Binder replacements against a PIN domain-containing protein

The target is a PIN domain-containing protein from Cyanophyceae.

Target sequence: MNPVFVDTFYWIALANPRDAWHVRTQEIHKSLMQTKLITTDEVLTEFVNYFSTAGRYTRSGIYQLAQSILQNDRVQVIPQTRESFLGGLTLYSQRFDKGYSLTDCISMQTMSQLEIIGGY

Starting binder sequence: KEKYLLLLGVYRPKASEKKLKKIFNDMIEELLEMPPGFELASVEAGFNPENEYPTSWFGIVVFERK

Predicted starting complex, target first:
Amino acid sequence: MNPVFVDTFYWIALANPRDAWHVRTQEIHKSLMQTKLITTDEVLTEFVNYFSTAGRYTRSGIYQLAQSILQNDRVQVIPQTRESFLGGLTLYSQRFDKGYSLTDCISMQTMSQLEIIGGY
Amino acid sequence: KEKYLLLLGVYRPKASEKKLKKIFNDMIEELLEMPPGFELASVEAGFNPENEYPTSWFGIVVFERK
């Protein structure tokens, strides 16, 4: 099965049972149990930051989930590099009219530059 | 070829559903135009009203590389 890139909302939906997409994302997560998942440091940063205003119990649970992601052999977390940051920032500067975040730009460039889908 | 990408969503605090949907669709178009080239295989998407968290436009998007 080909690797799959997952972004911030995949992790948010898995972590929050009250998310409208929680059940659907759990089904997808189970279907991908034998599939390599690709994500990034920037995505995980955004994921953890999403819960920044939650209570202590929730924030502790999100930390534990982030650690389990980092330790999961099926999840490749691509480290932030100067190249990924500057590449994302370049796309950002070319699309001021689109409403993209810098994280969106980095993710899209990562998907474009990796052999995530098994191409040559 | 069975090759897949998932793009799950766009989050912007206090943004309207219309604005979130536009950003989501623009990102899909962006990926379709980027090297090496992608084809859209499926989209399952919708507005995600949150009880406790900011709203989002969320979807499961599968691309295939050309």

Every structure and binding outcome here comes from computation, not from experiment.

Trial 1. What do Y11R, P35H and F38V together do to the starting binder?

Result: Predicted binding improves greatly, and this becomes the working design. In the binder's first strand, arginine lies against target F9 and Y50, as tyrosine did. In a loop, histidine trades proline's backbone hydrogen bond to target S112 for packing against S112 and I117 and a hydrogen bond to the I117 backbone. Position 38 shifts from target S112 to I117, and binder Y4 gains target I117 and G118. Better coverage of the nonpolar I117 may explain the gain, but no single replacement can be credited.

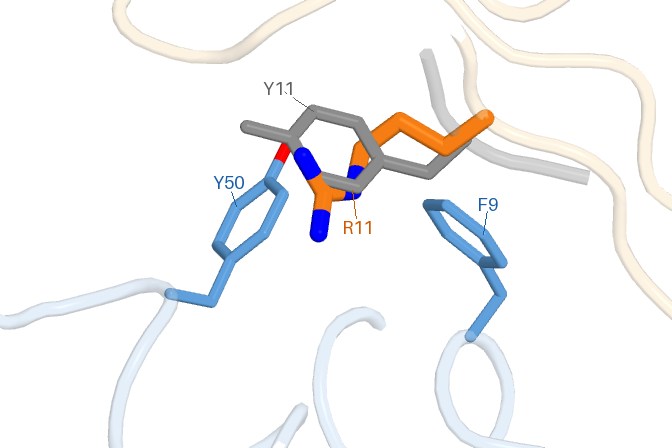
Y11R beside target F9 and Y50, with the old side chain gray, the new one orange and target residues blue. Throughout, dashed lines are the polar contacts of just the one model drawn; some don't hold up in repeat predictions, and the text doesn't count them.

Trial 2. How does the working design respond to R11I, L31Y and V38H?

Result: The modelled interaction gets much weaker, so the set is dropped. Binder L31, in the helix, rests against target M108, M111 and I117, whereas tyrosine finds no lasting partner. Binder positions 38 and 4 also lose target I117, while position 11 exchanges target F9 for T8. The larger, more polar side chains at 31 and 38 may fit this nonpolar patch poorly.

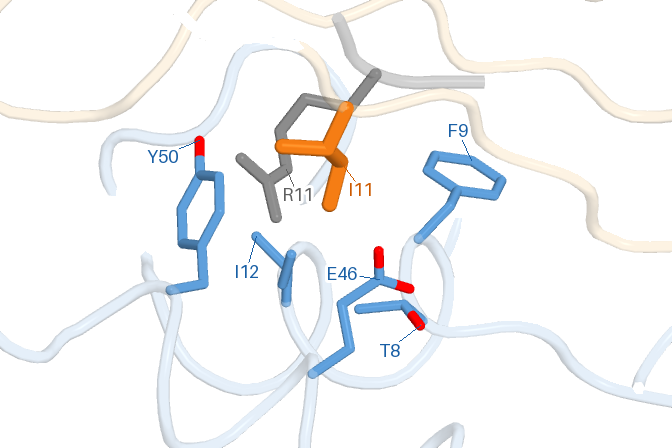
R11I with target T8, F9, I12, E46 and Y50.

Trial 3. What happens with Y53D, in a binder loop?

Result: Predicted binding is essentially unchanged, and Y53 stays. Aspartate gives up the ring's contacts with target N16, Y50 and F51, and binder E52 loses its salt bridge to target R18. These loop contacts seem to contribute little.

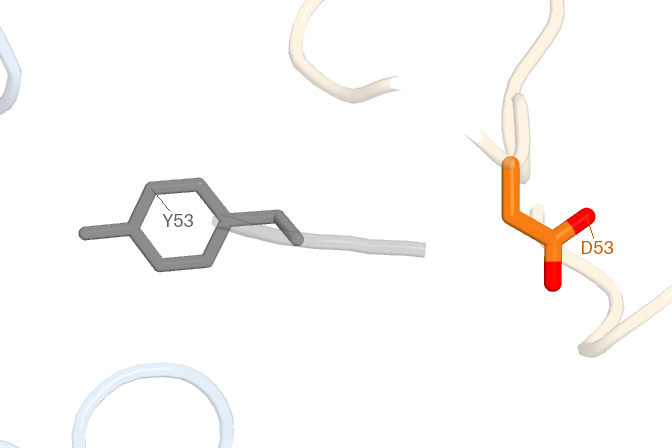
Y53D, with the old binder overlaid on the new pose and no target residue near enough to draw.

Trial 4. What does P54W do in the binder's third strand?

Result: The variant is predicted to bind better and becomes the working design. Proline sat against target Y50, which tryptophan only grazes. Binder E50 gains a hydrogen bond to that tyrosine, while binder Y53 loses contact with it and binder E52 loses its bridge to target R18. These mixed changes do not clearly explain the gain.

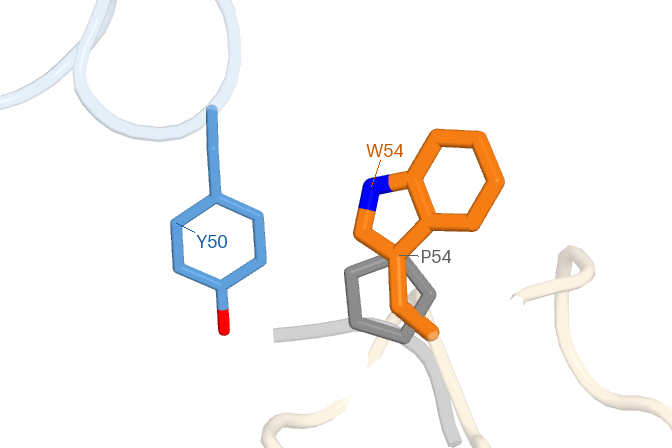
P54W beside target Y50.

Trial 5. Does K3Q, in the first strand, make a difference?

Result: The modelled interaction is about as strong as before, so K3 remains. Both residues hydrogen-bond to target N2 through their backbone, which needs no particular side chain.

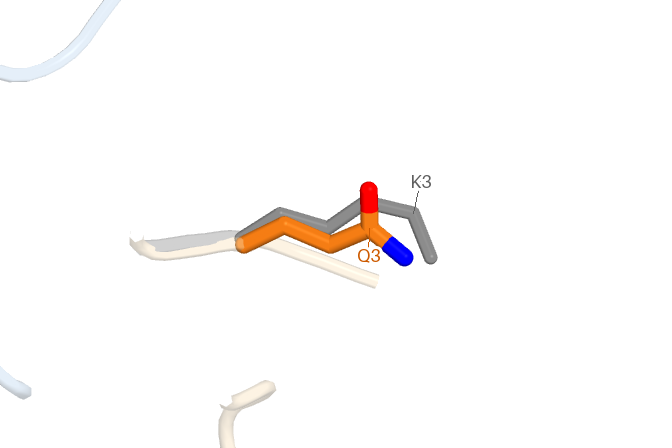
K3Q, with no target residue near enough to draw.

Trial 6. How does F58N, in the third strand, fare?

Result: Predicted binding is improved, and N58 joins the working design. The smaller, polar asparagine meets target F9 and W21, as phenylalanine did. Binder W54 now settles against target Y50 and binder I60 against target W21, although binder H35 loses its hydrogen bond. Removing the ring may let other side chains fit this aromatic surface more closely.

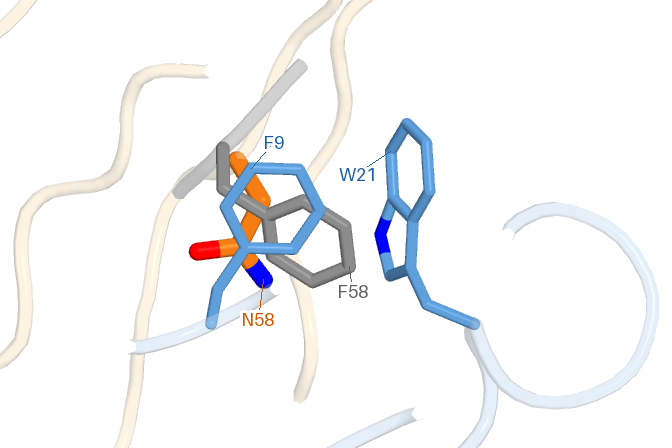
F58N with target F9 and W21.

Trial 7. What follows from L7D, in the first strand?

Result: The design is predicted to bind far worse, and L7 is retained. Leucine pairs its backbone with target F5 and D7 and sits among target V6, F9, Y10 and I28. Aspartate preserves the pairing but loses I28, and binder N58 and I60 lose target W21. Burying a charge in these nonpolar surroundings is probably costly.

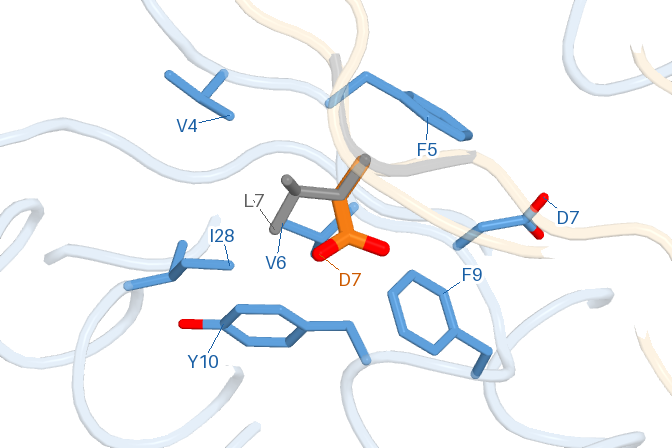
L7D among target V4, F5, V6, D7, F9, Y10 and I28.

Trial 8. What is the combined effect of E2R, E30R and E44V?

Result: Predicted binding stays about level, and none is kept. Binder R2 adds hydrogen bonds to the backbone of target G119 and Y120. Meanwhile, binder positions 30 and 44 lose their salt bridges to target R95 and R24, respectively. Gains and losses may cancel, or each may be small.

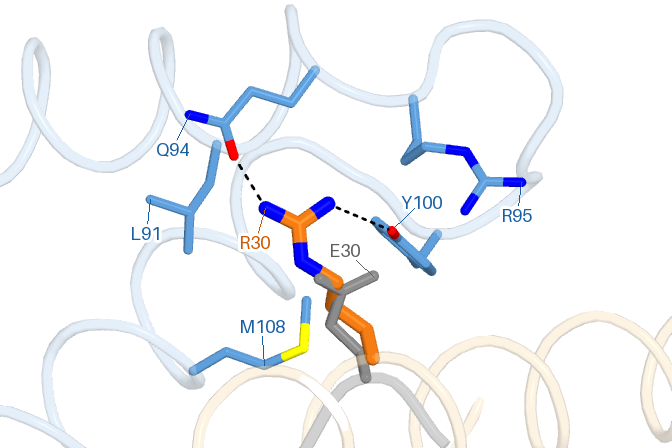
E30R with target L91, Q94, R95, Y100 and M108.

Trial 9. What does R65Q do near the binder's end?

Result: The variant is predicted to bind about equally well, and R65 stays. Arginine donates hydrogen bonds to the backbone of target G118 and G119, while glutamine only brushes G118 and Y120. Those bonds appear dispensable.

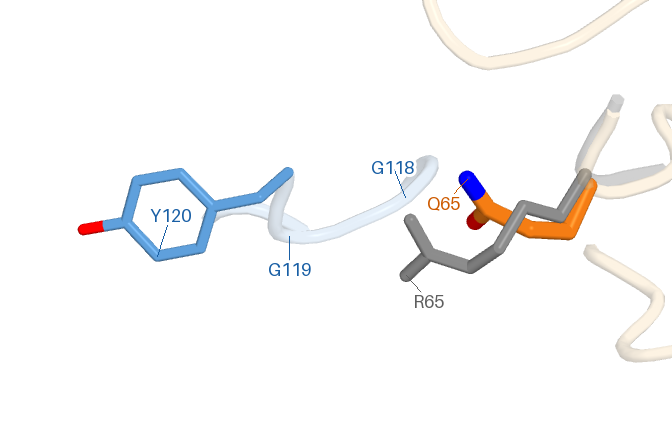
R65Q beside target G118, G119 and Y120.

Trial 10. How does E30R behave on its own?

Result: Predicted binding is largely unchanged, so the helix keeps E30. Arginine loses the salt bridge to target R95 but still lies against target Y100 and M108, with hydrogen bonds to Q94 and Y100. Binder D26 gains a salt bridge to target K98, which may compensate.

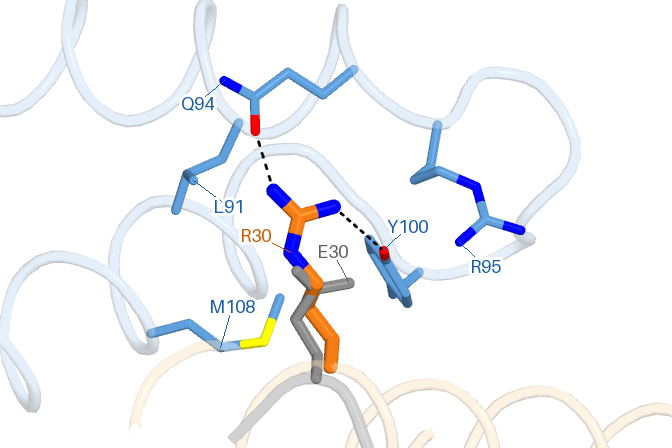
E30R among target L91, Q94, R95, Y100 and M108.

Trial 11. What happens with L7Y?

Result: The modelled interaction gets weaker, and leucine stays. Tyrosine keeps leucine's contacts and adds a hydrogen bond to target T25, yet binder N48 loses its hold on target D19 and W21. The bulkier ring may disturb the nearby fit. Together with L7D, this suggests a site suited to a medium-sized nonpolar side chain.

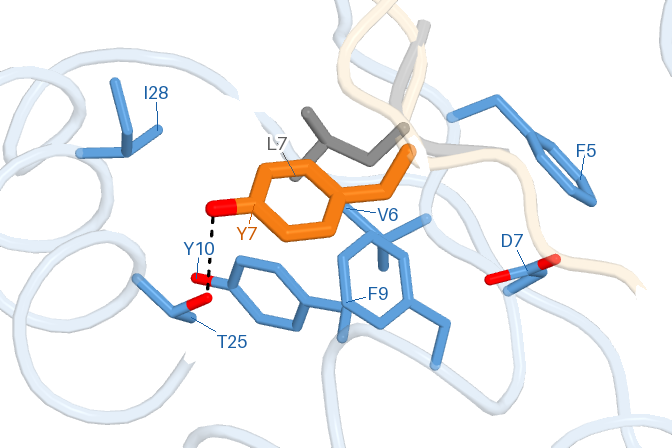
L7Y among target F5, V6, D7, F9, Y10, T25 and I28.

Trial 12. How does L31V, in the helix, compare?

Result: Predicted binding holds steady, and L31 remains. The shorter valine still reaches target M108 and I117, though not M111. Unlike the tyrosine in trial 2, it stays on the nonpolar patch, which may be why it is tolerated.

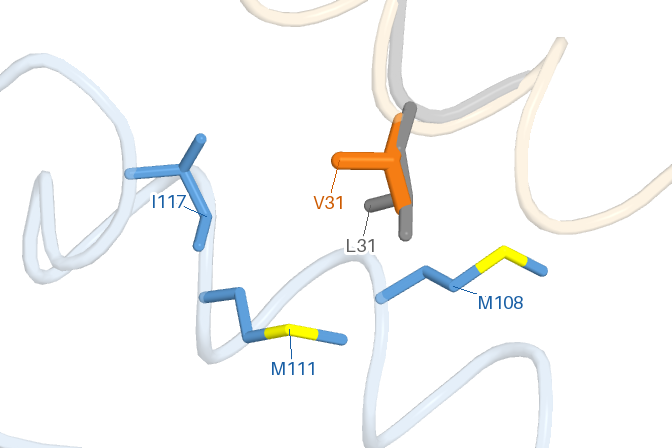
L31V with target M108, M111 and I117.

Trial 13. What comes of F63L, in the third strand?

Result: The modelled interaction is similar in strength, so F63 stays. Either side chain rests against target I117, suggesting that this nonpolar contact does not require a ring.

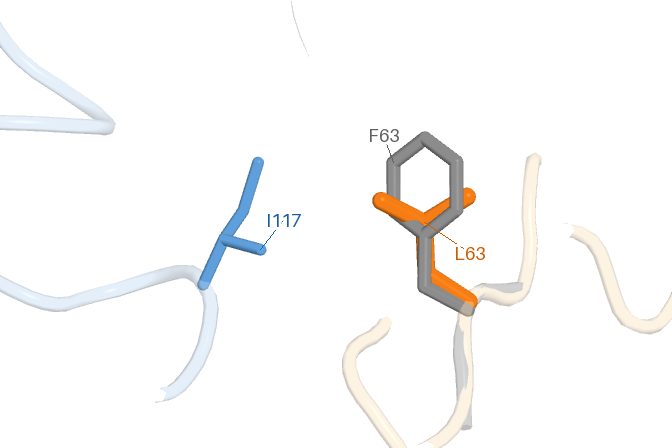
F63L beside target I117.

Trial 14. What is the effect of E30D?

Result: Predicted binding is about the same, and E30 is retained. The shorter acid keeps the salt bridge to target R95 and the hydrogen bond to target Y100, adds a bridge to K98 and loses M108. Given the arginine result too, this position seems flexible in both length and charge.

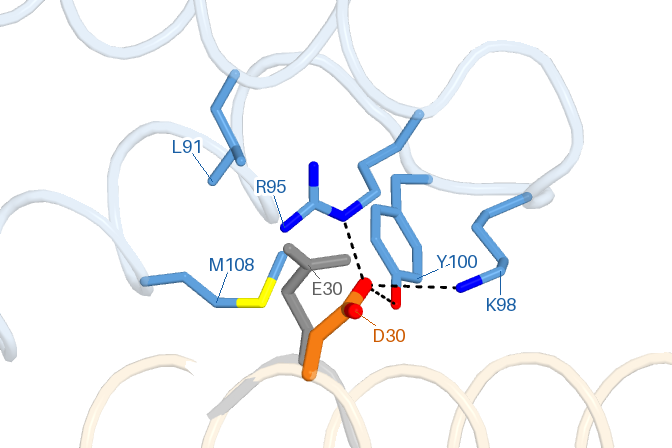
E30D with target L91, R95, K98, Y100 and M108.

Trial 15. Does the charge reversal K18E, in the helix, matter?

Result: It leaves predicted binding effectively unchanged and is not adopted. Neither residue touches the target consistently, which likely explains the indifference.

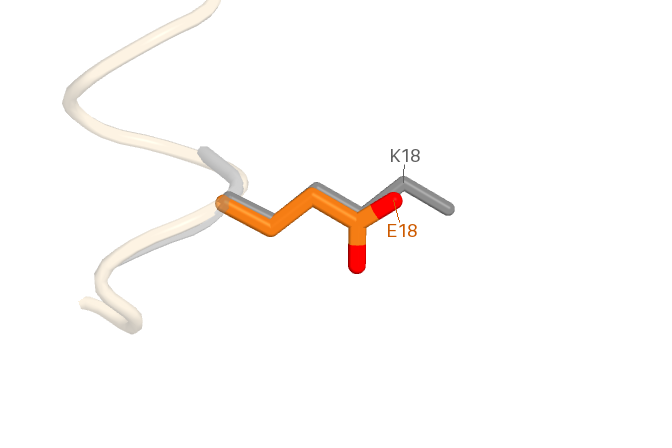
K18E, with no target residue close enough to show.

Trial 16. How does L5E, in the first strand, fare?

Result: The design is predicted to bind much as before, and L5 stays. Glutamate lies against target V4 as leucine does, though binder I60 loses target W21. Position 5 may be more open to water than position 7, making a charge easier to accept.

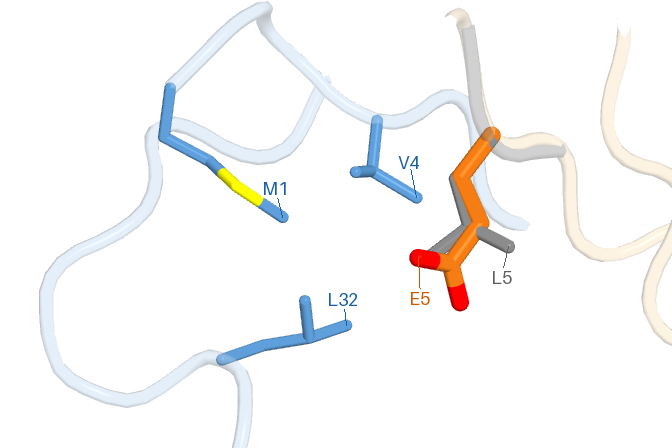
L5E with target M1, V4 and L32.

Trial 17. What do R11M, R12K and R65W do together?

Result: Predicted binding is reduced, and the working design stands. Methionine keeps target Y50 and adds I12. Lysine keeps the hydrogen bond to the backbone of target G99 but, despite its positive charge, loses the salt bridge to target D104. Tryptophan trades backbone-directed hydrogen bonds for contact with target G118 and Y120. Since R65Q shed those bonds without clear cost, the lost bridge is a plausible cause, though it is not tested alone.

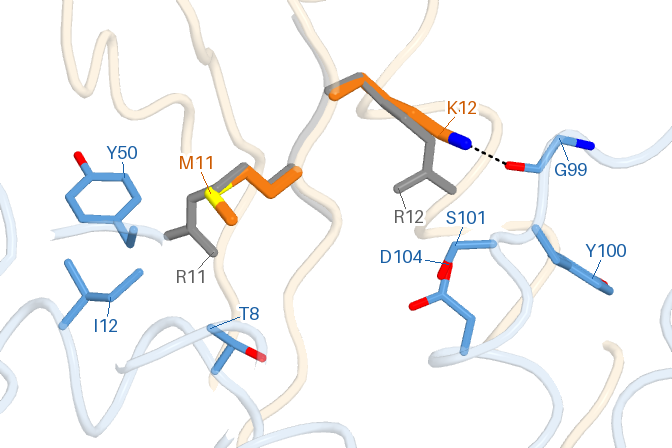
R11M and R12K with target T8, I12, Y50, G99, Y100, S101 and D104.

The best design overall carries Y11R, P35H, F38V, P54W and F58N, and is predicted to bind far better than the starting binder.

Final sequence: KEKYLLLLGVRRPKASEKKLKKIFNDMIEELLEMHPGVELASVEAGFNPENEYWTSWNGIVVFERK

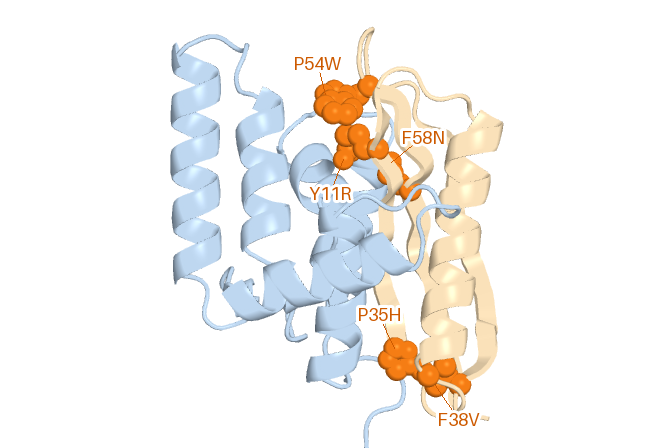
The final complex, with the target pale blue, the binder pale orange and side chains that differ from the start as orange spheres.

The predictions favor a binder whose first strand pairs with the backbone of target F5 and D7, with leucine at position 7 rather than an acid or a bulky ring. They also favor covering target M108, M111 and I117, with leucine or valine at binder position 31. Binder R11, H35 and V38 are favored as a set, while the combination of I11, Y31 and H38 is one to avoid.

Against target F9, W21 and Y50, the models prefer tryptophan to proline at binder position 54 and asparagine to phenylalanine at 58. Arginine at 12, paired with target D104, is the cautious choice. Binder positions 3, 5, 18, 30, 53, 63 and 65 accept the single replacements tried with little predicted change.